Designing an antibody against dihydrofolate reductase

The target is dihydrofolate reductase, an enzyme of folate metabolism, from Kribbella speibonae.

Target sequence: MRKLIYGMNVTIDGYIAATGDDIGWSAPSDELFQWWLERELASGLSLYGRKVWEGMSAYWPTGDQQPDATAAQIEFARNWRDTRKVVFSSTIDKVDWNTRLVTGDAIAEITRLRAEDGDPMSIAGATLAAAVMRAGLIDEYQVVTHPVLVGGGTPFFTALDSWVNLDPVERRTFPGGVLLTRYETRR

Starting antibody variable domains: VH: EVKLVESGGGLVKPGGSLKLSCAASGFTVSNEYMSWVRQTPEKRLEWVVSINQEGDTNYLDSVKGRFTVSRDNARNILYLQMTSLRSEDTAMYFCARIRTESSSSGGGMDVWGAGTSVTVSS VL: DVLMTQTPLSLPVSLGDQASISCRSSQTKGYFFLRFTADWFLQKPGQSPKLLIYKTSNRASGVPDRFSGSGSGTDFTLKISRVEAEDLGVYYCFQLFKFPFTFGGGTKLEIK

Backbone model:
Amino acid sequence: MRKLIYGMNVTIDGYIAATGDDIGWSAPSDELFQWWLERELASGLSLYGRKVWEGMSAYWPTGDQQPDATAAQIEFARNWRDTRKVVFSSTIDKVDWNTRLVTGDAIAEITRLRAEDGDPMSIAGATLAAAVMRAGLIDEYQVVTHPVLVGGGTPFFTALDSWVNLDPVERRTFPGGVLLTRYETRR
Amino acid sequence: EVKLVESGGGLVKPGGSLKLSCAASGFTVSNEYMSWVRQTPEKRLEWVVSINQEGDTNYLDSVKGRFTVSRDNARNILYLQMTSLRSEDTAMYFCARIRTESSSSGGGMDVWGAGTSVTVSS
Amino acid sequence: DVLMTQTPLSLPVSLGDQASISCRSSQTKGYFFLRFTADWFLQKPGQSPKLLIYKTSNRASGVPDRFSGSGSGTDFTLKISRVEAEDLGVYYCFQLFKFPFTFGGGTKLEIK
Repeated sequence: MRKLIYGMNVTIDGYIAATGDDIGWSAPSDELFQWWLERELASGLSLYGRKVWEGMSAYWPTGDQQPDATAAQIEFARNWRDTRKVVFSSTIDKVDWNTRLVTGDAIAEITRLRAEDGDPMSIAGATLAAAVMRAGLIDEYQVVTHPVLVGGGTPFFTALDSWVNLDPVERRTFPGGVLLTRYETRR
Repeated sequence: EVKLVESGGGLVKPGGSLKLSCAASGFTVSNEYMSWVRQTPEKRLEWVVSINQEGDTNYLDSVKGRFTVSRDNARNILYLQMTSLRSEDTAMYFCARIRTESSSSGGGMDVWGAGTSVTVSS
Repeated sequence: DVLMTQTPLSLPVSLGDQASISCRSSQTKGYFFLRFTADWFLQKPGQSPKLLIYKTSNRASGVPDRFSGSGSGTDFTLKISRVEAEDLGVYYCFQLFKFPFTFGGGTKLEIK
């Protein structure tokens, strides 16, 4: 089994992006960025929706060549190019950097990927994650809450047909009043 | 004591070529993140190309394949070889040093030359 | 490409006034885990640009303390507490974190 993790930067009012796909509120401290780096280094597989793929691929392929890149950013960029990735989209025609494009049934493919043995996989992108969450496939939630209200945008959470009980695993604070909460799905 | 001096600009017809030079003193070009920036007649500033300490290059898309940045470490000179020049390449060309996170102090494009003028006209 | 939008385009002042120039980045998509910062330059007539502020709030060497930079998210501000004649010229904001690196359109600081 490969554990499926859903984790994003989130506003207090439950959004992963403000209106207009604005993520300017989510700039990490060095300590928080180090946590994201360690999470990515531990990942065996990254699952992306279209918008997250477009955002990551617009920056990270050359993220180690930026003049102000820290050692952590350099390591993140190098790892990102090599990490096994799957992008779920019917509108993207080309992918790169160890990425496979899937245009078909995302739930069937993610179910198949969960049955593999290996390091955890992560999912990013609210539309993709909403479908996966409704299918009951998320094994762990990682919510990195920033102290901001944005009043609208792309929600982290989705409507569910019934409650899902969670077991708390970790709480951790970061500079700037940022809070990580980790929950495992109770099965 | 830190100085950059550009040369090699001039008037050239569309499709022509020029090679710009940037002579550095007070620091070693190959140890720095170096760049070319141009200013159009409308006074718009536009980054053109950079070359980092490892020799990695990044180009503005509109010049990619036409412009080549290089260094002569023995003479401490940064070059910009321009080919297939177009009227929209008309600008004052500056070289600039970028201080990086690995530098012991400062940041940003802290040292600029006075520029060399390139005019592409029929 | 990251668009840097400066306002105002022209800022008429009297000497001794406080001046404020704004710059907004278009980075609303695709820059996960980024710390966006802005640099500021002054270009006087007939001269090359001179770095004033780097990484949003750090004054470059030799820049008087009447210049200050601030910002968060995608919004950045350059302030001059008391404008002197040597401060007149065109101010540019600039982003140095994502290729292609981009400048704002400029703000001309001029006497009323």

The site spans loops around I23–P28 and W60–T70, with helical residues including F33, W36, M56, Y59 and F76. Target residues have no prefix, while H: and L: mark the antibody's heavy and light chains, each numbered sequentially. All structures and binding effects here are predicted by computation, not measured. Each candidate modifies the reference, the best design so far, initially the starting antibody.

Problem: L:F32 packs against M56, L:K98 against A58 and Y59, and L:F101 against P67. What do L:F32T, L:K98L and L:F101D do?

Solution: The candidate ranks lower. Threonine meets G55 instead, leucine keeps only Y59, and aspartate makes no steady contact. Losing aromatic packing is a plausible cause.

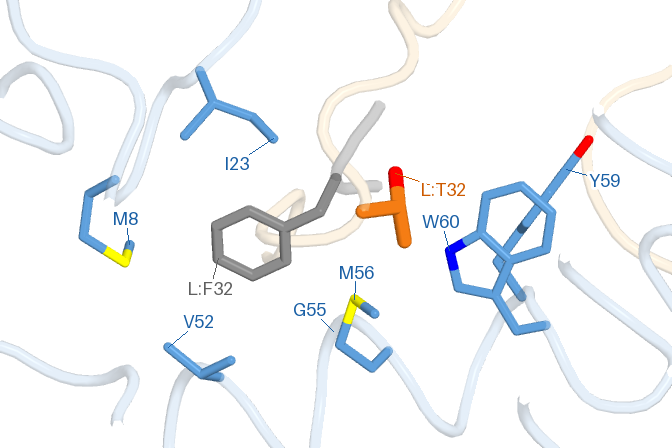
L:F32T near G55 and M56, with the old side chain gray, the new orange and the target blue. These views use one predicted model apiece and draw its polar contacts as dashes; a bond that most other predictions lack is treated as absent in the text.

Problem: L:Y31 grazes I23, G55 and Y59; L:F33 lies against F33, W36 and F76; L:L96 touches P67. How do L:Y31Q, L:F33N and L:L96V fare?

Solution: The ranking hardly moves. Glutamine stays peripheral, valine keeps P67, and asparagine turns to S26 and P28. L:F32 and L:L34 pick up target F33, perhaps compensating.

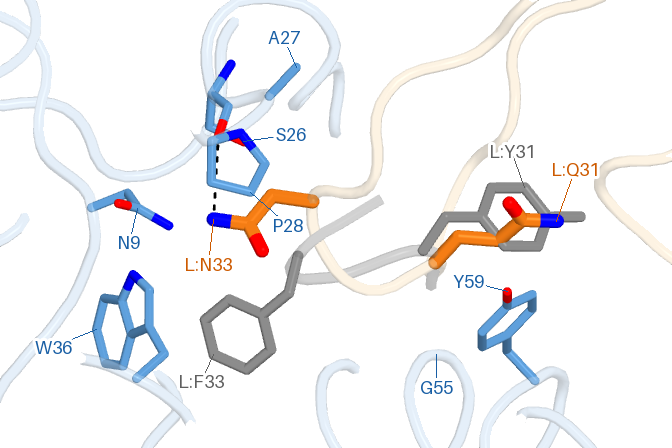
L:F33N and L:Y31Q near S26, P28 and G55.

Problem: H:Y33 hydrogen-bonds to the Q65 backbone and rests on P67, while H:N58 also bonds to Q65. What follows from H:Y33R and H:N58Y?

Solution: The pair is predicted to weaken binding greatly. No reliable pose emerges, so disruption around Q65 is only an inference.

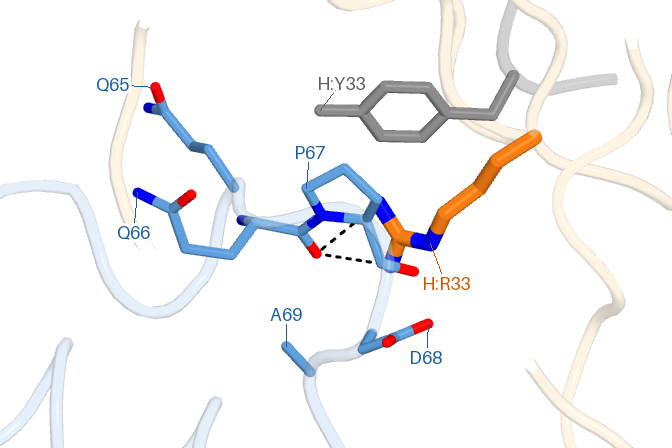
H:Y33R near Q65 and P67.

Problem: L:Y31 skims I23, G55 and Y59, L:F99 covers T62, Q65 and Q66, and L:F101 contacts P67. What about L:Y31K, L:F99L and L:F101R?

Solution: This candidate is far inferior by the score, and its placement is uncertain. Removing three rings while adding two charges may cost too much packing.

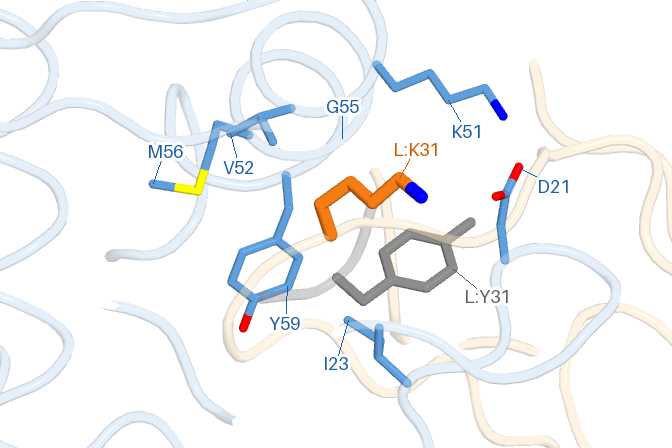
L:Y31K near I23, G55 and Y59.

Problem: H:S102 has no steady partner, and L:K29 brushes D21. Do H:S102Q and L:K29A matter?

Solution: The candidate ranks higher and becomes the reference. Glutamine grazes A69 and I74, and alanine grazes I23. Nearby, L:Y31 gains I23, L:F33 gains Y59 and L:L34 gains P28, so the benefit may be indirect.

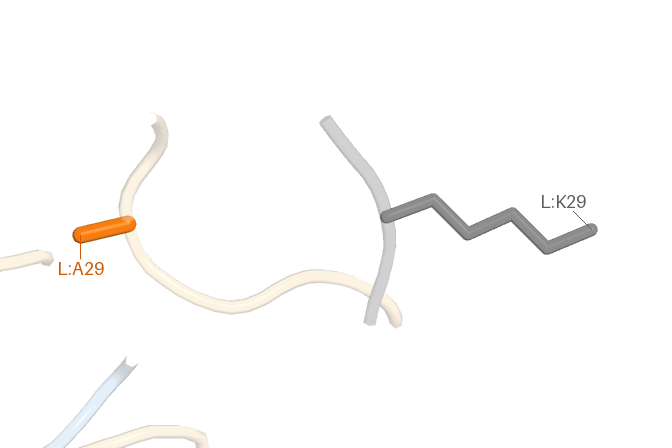
L:K29A, with the old binder overlaid on the new pose and no target residue close enough to draw.

Problem: L:F32 now touches W36 and M56, and L:L96 sits on P67. What happens with L:F32L and L:L96F?

Solution: Binding is predicted to weaken. Leucine trades M56 for F76, while phenylalanine reaches both P67 and D68. The hydrophobic patch may prefer a ring, or the P67 region less bulk.

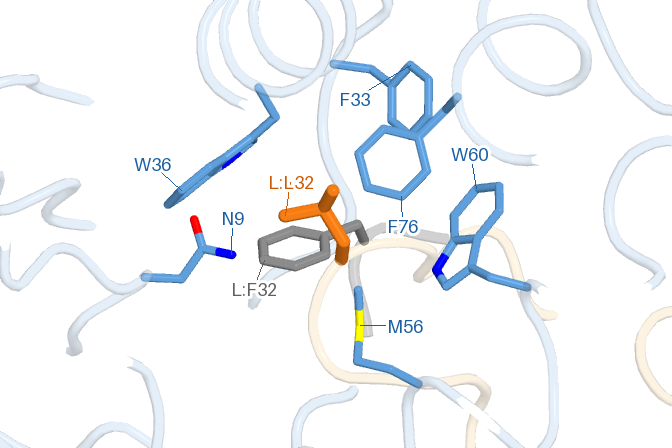
L:F32L near W36, M56 and F76.

Problem: H:E32 has no steady contact, and H:Q102 lightly meets A69 and I74. Where do H:E32Q and H:Q102K rank?

Solution: They rank lower. Neither new residue holds a target contact, and L:Y31 loses V52 and M56. The contacts offer no clear explanation.

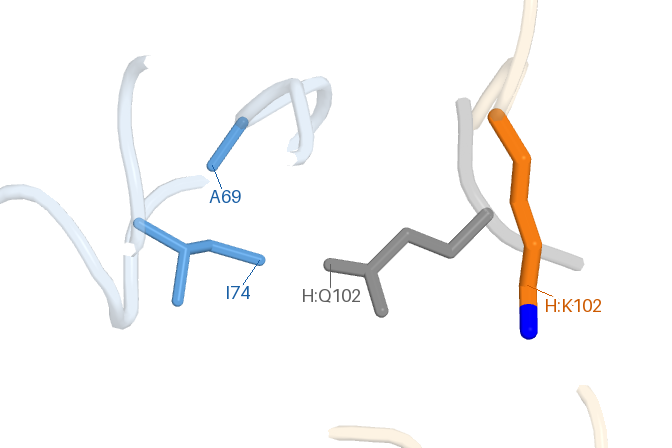
H:Q102K near A69 and I74.

Problem: H:Q102 skims A69 and I74, while L:F33 rests on Y59. What comes of H:Q102M and L:F33Y?

Solution: The result is about level with the reference. Methionine finds no steady partner, while tyrosine packs against F33, W36, M56 and F76. Losses elsewhere, including L:L34's hold on P28, may offset that.

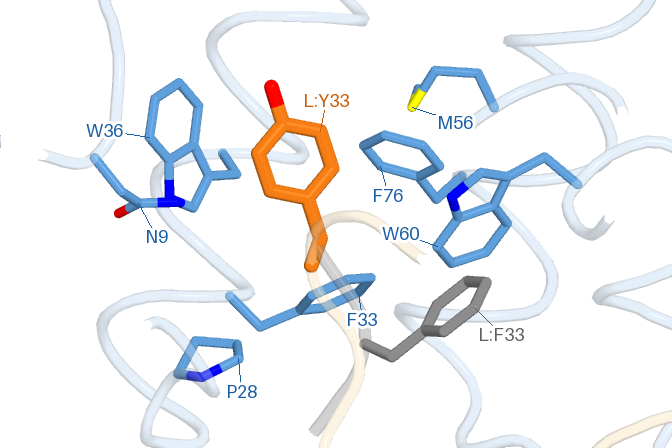
L:F33Y near F33, W36, M56 and F76.

Problem: H:Q102 borders A69 and I74, and L:K98 touches A58. How do H:Q102S and L:K98G compare?

Solution: Predicted binding is essentially unchanged. Serine has no steady contact, and glycine only brushes Y59 and Q66. Neither longer side chain seems essential here.

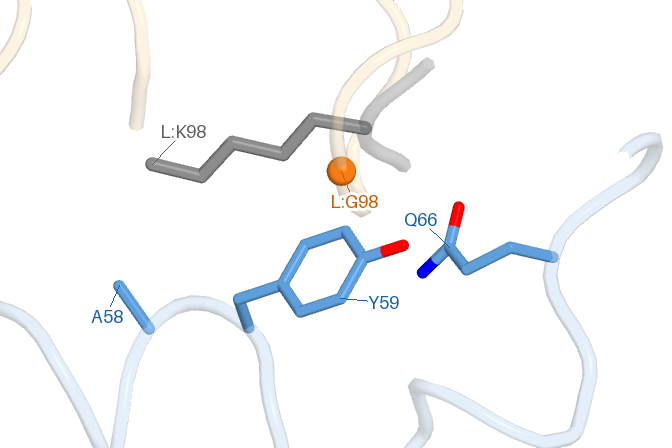
L:K98G near A58, Y59 and Q66.

Problem: H:Y33 bonds to the Q65 backbone and, like H:T100, packs against P67. What do H:Y33N and H:T100M bring?

Solution: The candidate ranks far lower. The pose shifts, asparagine bonds to the P67 backbone instead, and methionine only grazes P67–A69. Hydrogen bonds along this loop are apparently not interchangeable.

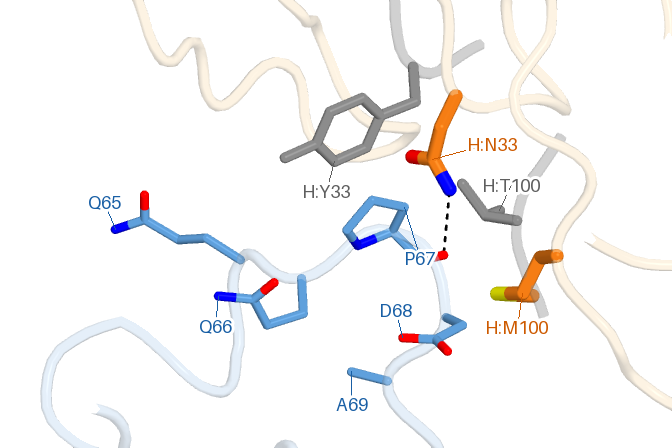
H:Y33N and H:T100M beside Q65–A69.

Problem: H:Y33 engages the Q65 backbone and P67, and H:N52 brushes Q65. What is the effect of H:Y33F and H:N52L?

Solution: The pair is inferior by the score. Leucine packs against Q65 and phenylalanine keeps P67, but the hydrogen bond disappears with the hydroxyl. That bond probably matters, though H:Y33 is never replaced alone.

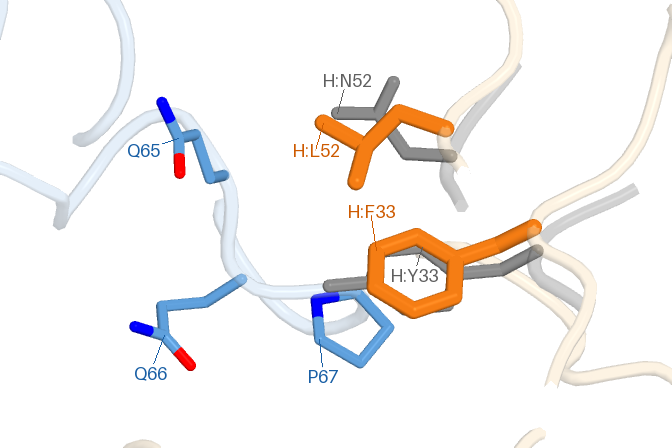
H:Y33F and H:N52L beside Q65–P67.

Problem: L:L34 contacts P28, and L:F99 spans T62, Q65 and Q66. How do L:L34R and L:F99W perform?

Solution: They are predicted to weaken binding. Arginine gains a hydrogen bond to Y59 and a salt bridge with D68, and tryptophan keeps the old partners. However, L:Y31 loses I23, V52 and M56, so lost packing may outweigh the polar gains.

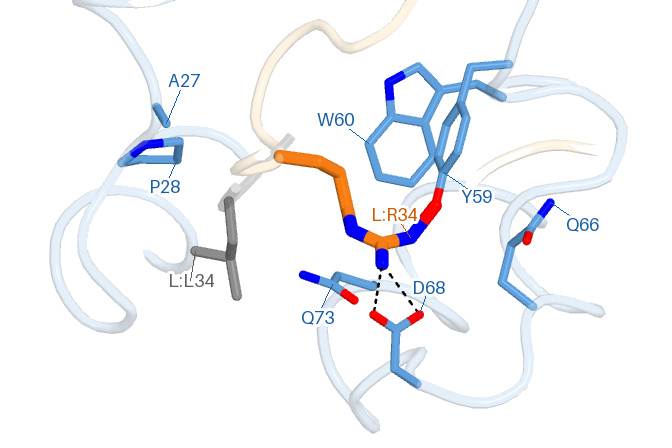
L:L34R near P28, Y59 and D68.

Problem: H:T100 rests on P67, and L:F33 on Y59. What results from H:T100I and L:F33Y?

Solution: The candidate ranks lower. Tyrosine again enters the hydrophobic patch, but isoleucine only skims P67 and D68. Since L:F33Y also appears in a neutral candidate, suspicion falls on losing the compact threonine.

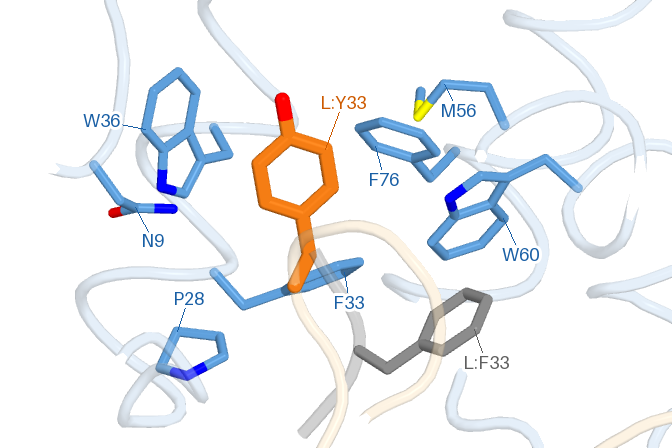
L:F33Y near F33, W36, W60 and F76.

Problem: L:G30 grazes I23, L:F33 touches Y59, and L:F99 covers T62, Q65 and Q66. What about L:G30A, L:F33L and L:F99D?

Solution: By the score, this combination is inferior. Alanine still grazes I23, and leucine reaches F33, W36, W60 and F76. Aspartate merely brushes Q66, and H:N58 loses its Q65 bond, suggesting a looser hold on that loop.

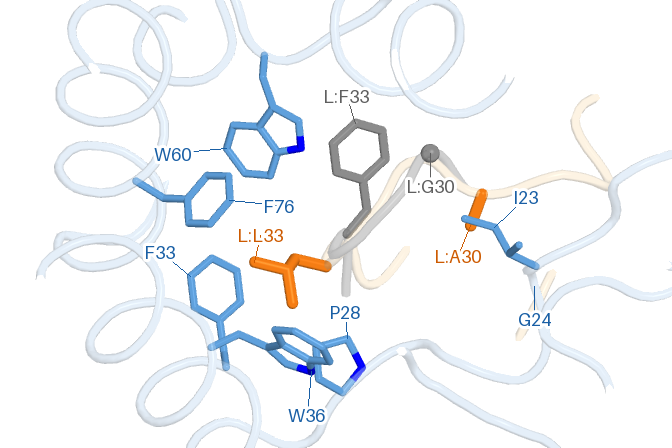
L:F33L and L:G30A near I23, F33 and W36.

Problem: L:D39 lacks a steady contact, while L:L96 and L:F101 both touch P67. What do L:D39K, L:L96S and L:F101W do?

Solution: They are predicted to strengthen binding, and all enter the reference. Serine and tryptophan retain P67, tryptophan adds a hydrogen bond to Q66, and lysine approaches D68. The bond and the charge reversal near an acid could both help, but their shares are unknown.

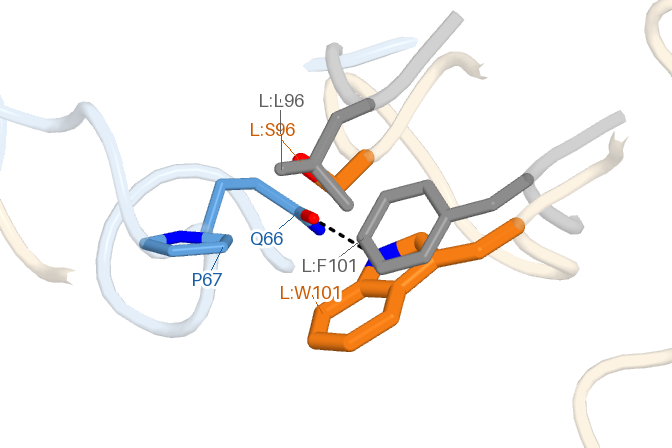
L:F101W and L:L96S beside Q66 and P67.

Problem: L:Y31 brushes I23, G55 and Y59, while L:F33 now packs against F33, W36, M56 and F76. How do L:Y31P and L:F33G fare?

Solution: The candidate ranks higher and becomes the reference. Proline packs against M56, Y59 and W60, while glycine skims I23 and S26–P28. L:F32 gains target F33, and L:T28 gains D22. Rigid proline and flexible glycine may together reshape the loop for a closer fit.

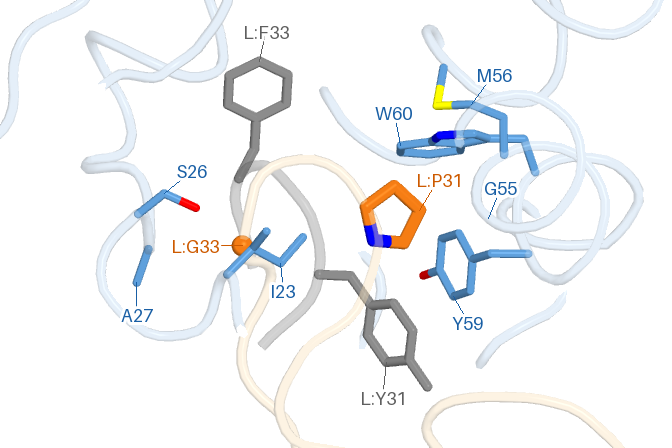
L:F33G and L:Y31P near S26, M56, Y59 and W60, with the old binder overlaid on the new pose.

Problem: H:Q102 now bonds to the A69 backbone and touches I74, and L:F97 lies on Y59. What changes with H:Q102L and L:F97Y?

Solution: The two designs rank about equally, so the reference stays. Tyrosine keeps Y59, and leucine packs against A71 and I74, perhaps making up for the lost bond.

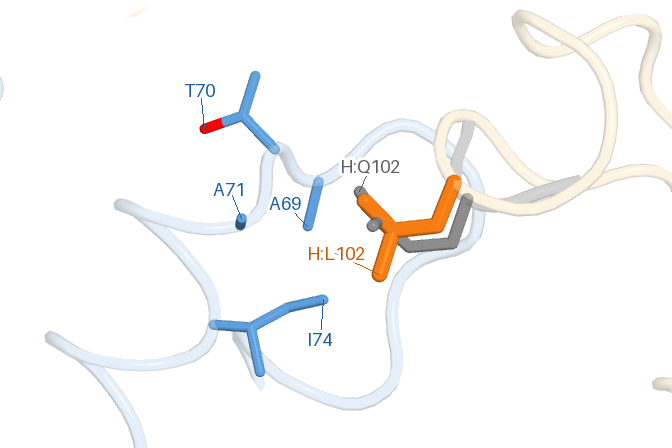
H:Q102L near A69, A71 and I74.

The best design carries H:S102Q, L:K29A, L:Y31P, L:F33G, L:D39K, L:L96S and L:F101W. It ranks far higher than the start, with a confidently predicted interface.

Final sequences: VH: EVKLVESGGGLVKPGGSLKLSCAASGFTVSNEYMSWVRQTPEKRLEWVVSINQEGDTNYLDSVKGRFTVSRDNARNILYLQMTSLRSEDTAMYFCARIRTEQSSSGGGMDVWGAGTSVTVSS VL: DVLMTQTPLSLPVSLGDQASISCRSSQTAGPFGLRFTAKWFLQKPGQSPKLLIYKTSNRASGVPDRFSGSGSGTDFTLKISRVEAEDLGVYYCFQSFKFPWTFGGGTKLEIK

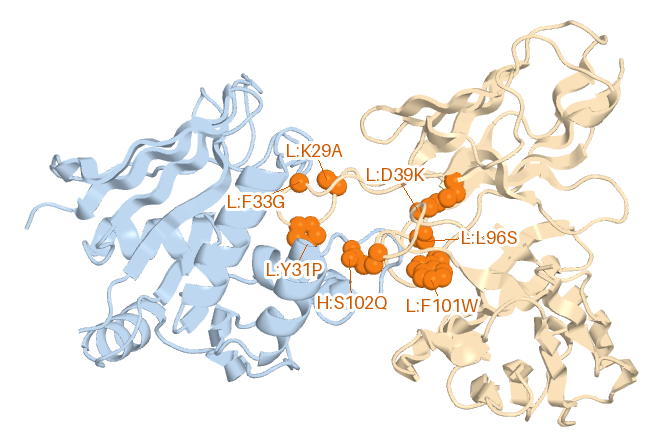
The final complex, with the target pale blue, the binder pale orange and changed side chains as orange spheres.

The predictions favor a binder that grips two surfaces. On the Q65–A69 loop, they favor hydrogen-bonding side chains: H:Y33 and H:N58 for Q65, and L:W101 for Q66. H:I98, compact H:T100, small L:S96 and the L:W101 ring surround P67, L:F99 covers T62 and Q66, and positive L:K39 forms a salt bridge with D68.

On the hydrophobic surface, they favor aromatic L:F32 against F33, W36, M56, W60 and F76, flanked by nonpolar L:P31 and L:L34, with glycine at L:33 and a ring at L:97 against Y59. H:102 appears more forgiving.

Because replacements come in groups, individual effects remain uncertain. Still, the predictions discourage losing the Q65 hydrogen bonds, enlarging H:T100, shrinking L:F32, replacing L:F99, or putting a charge at L:101.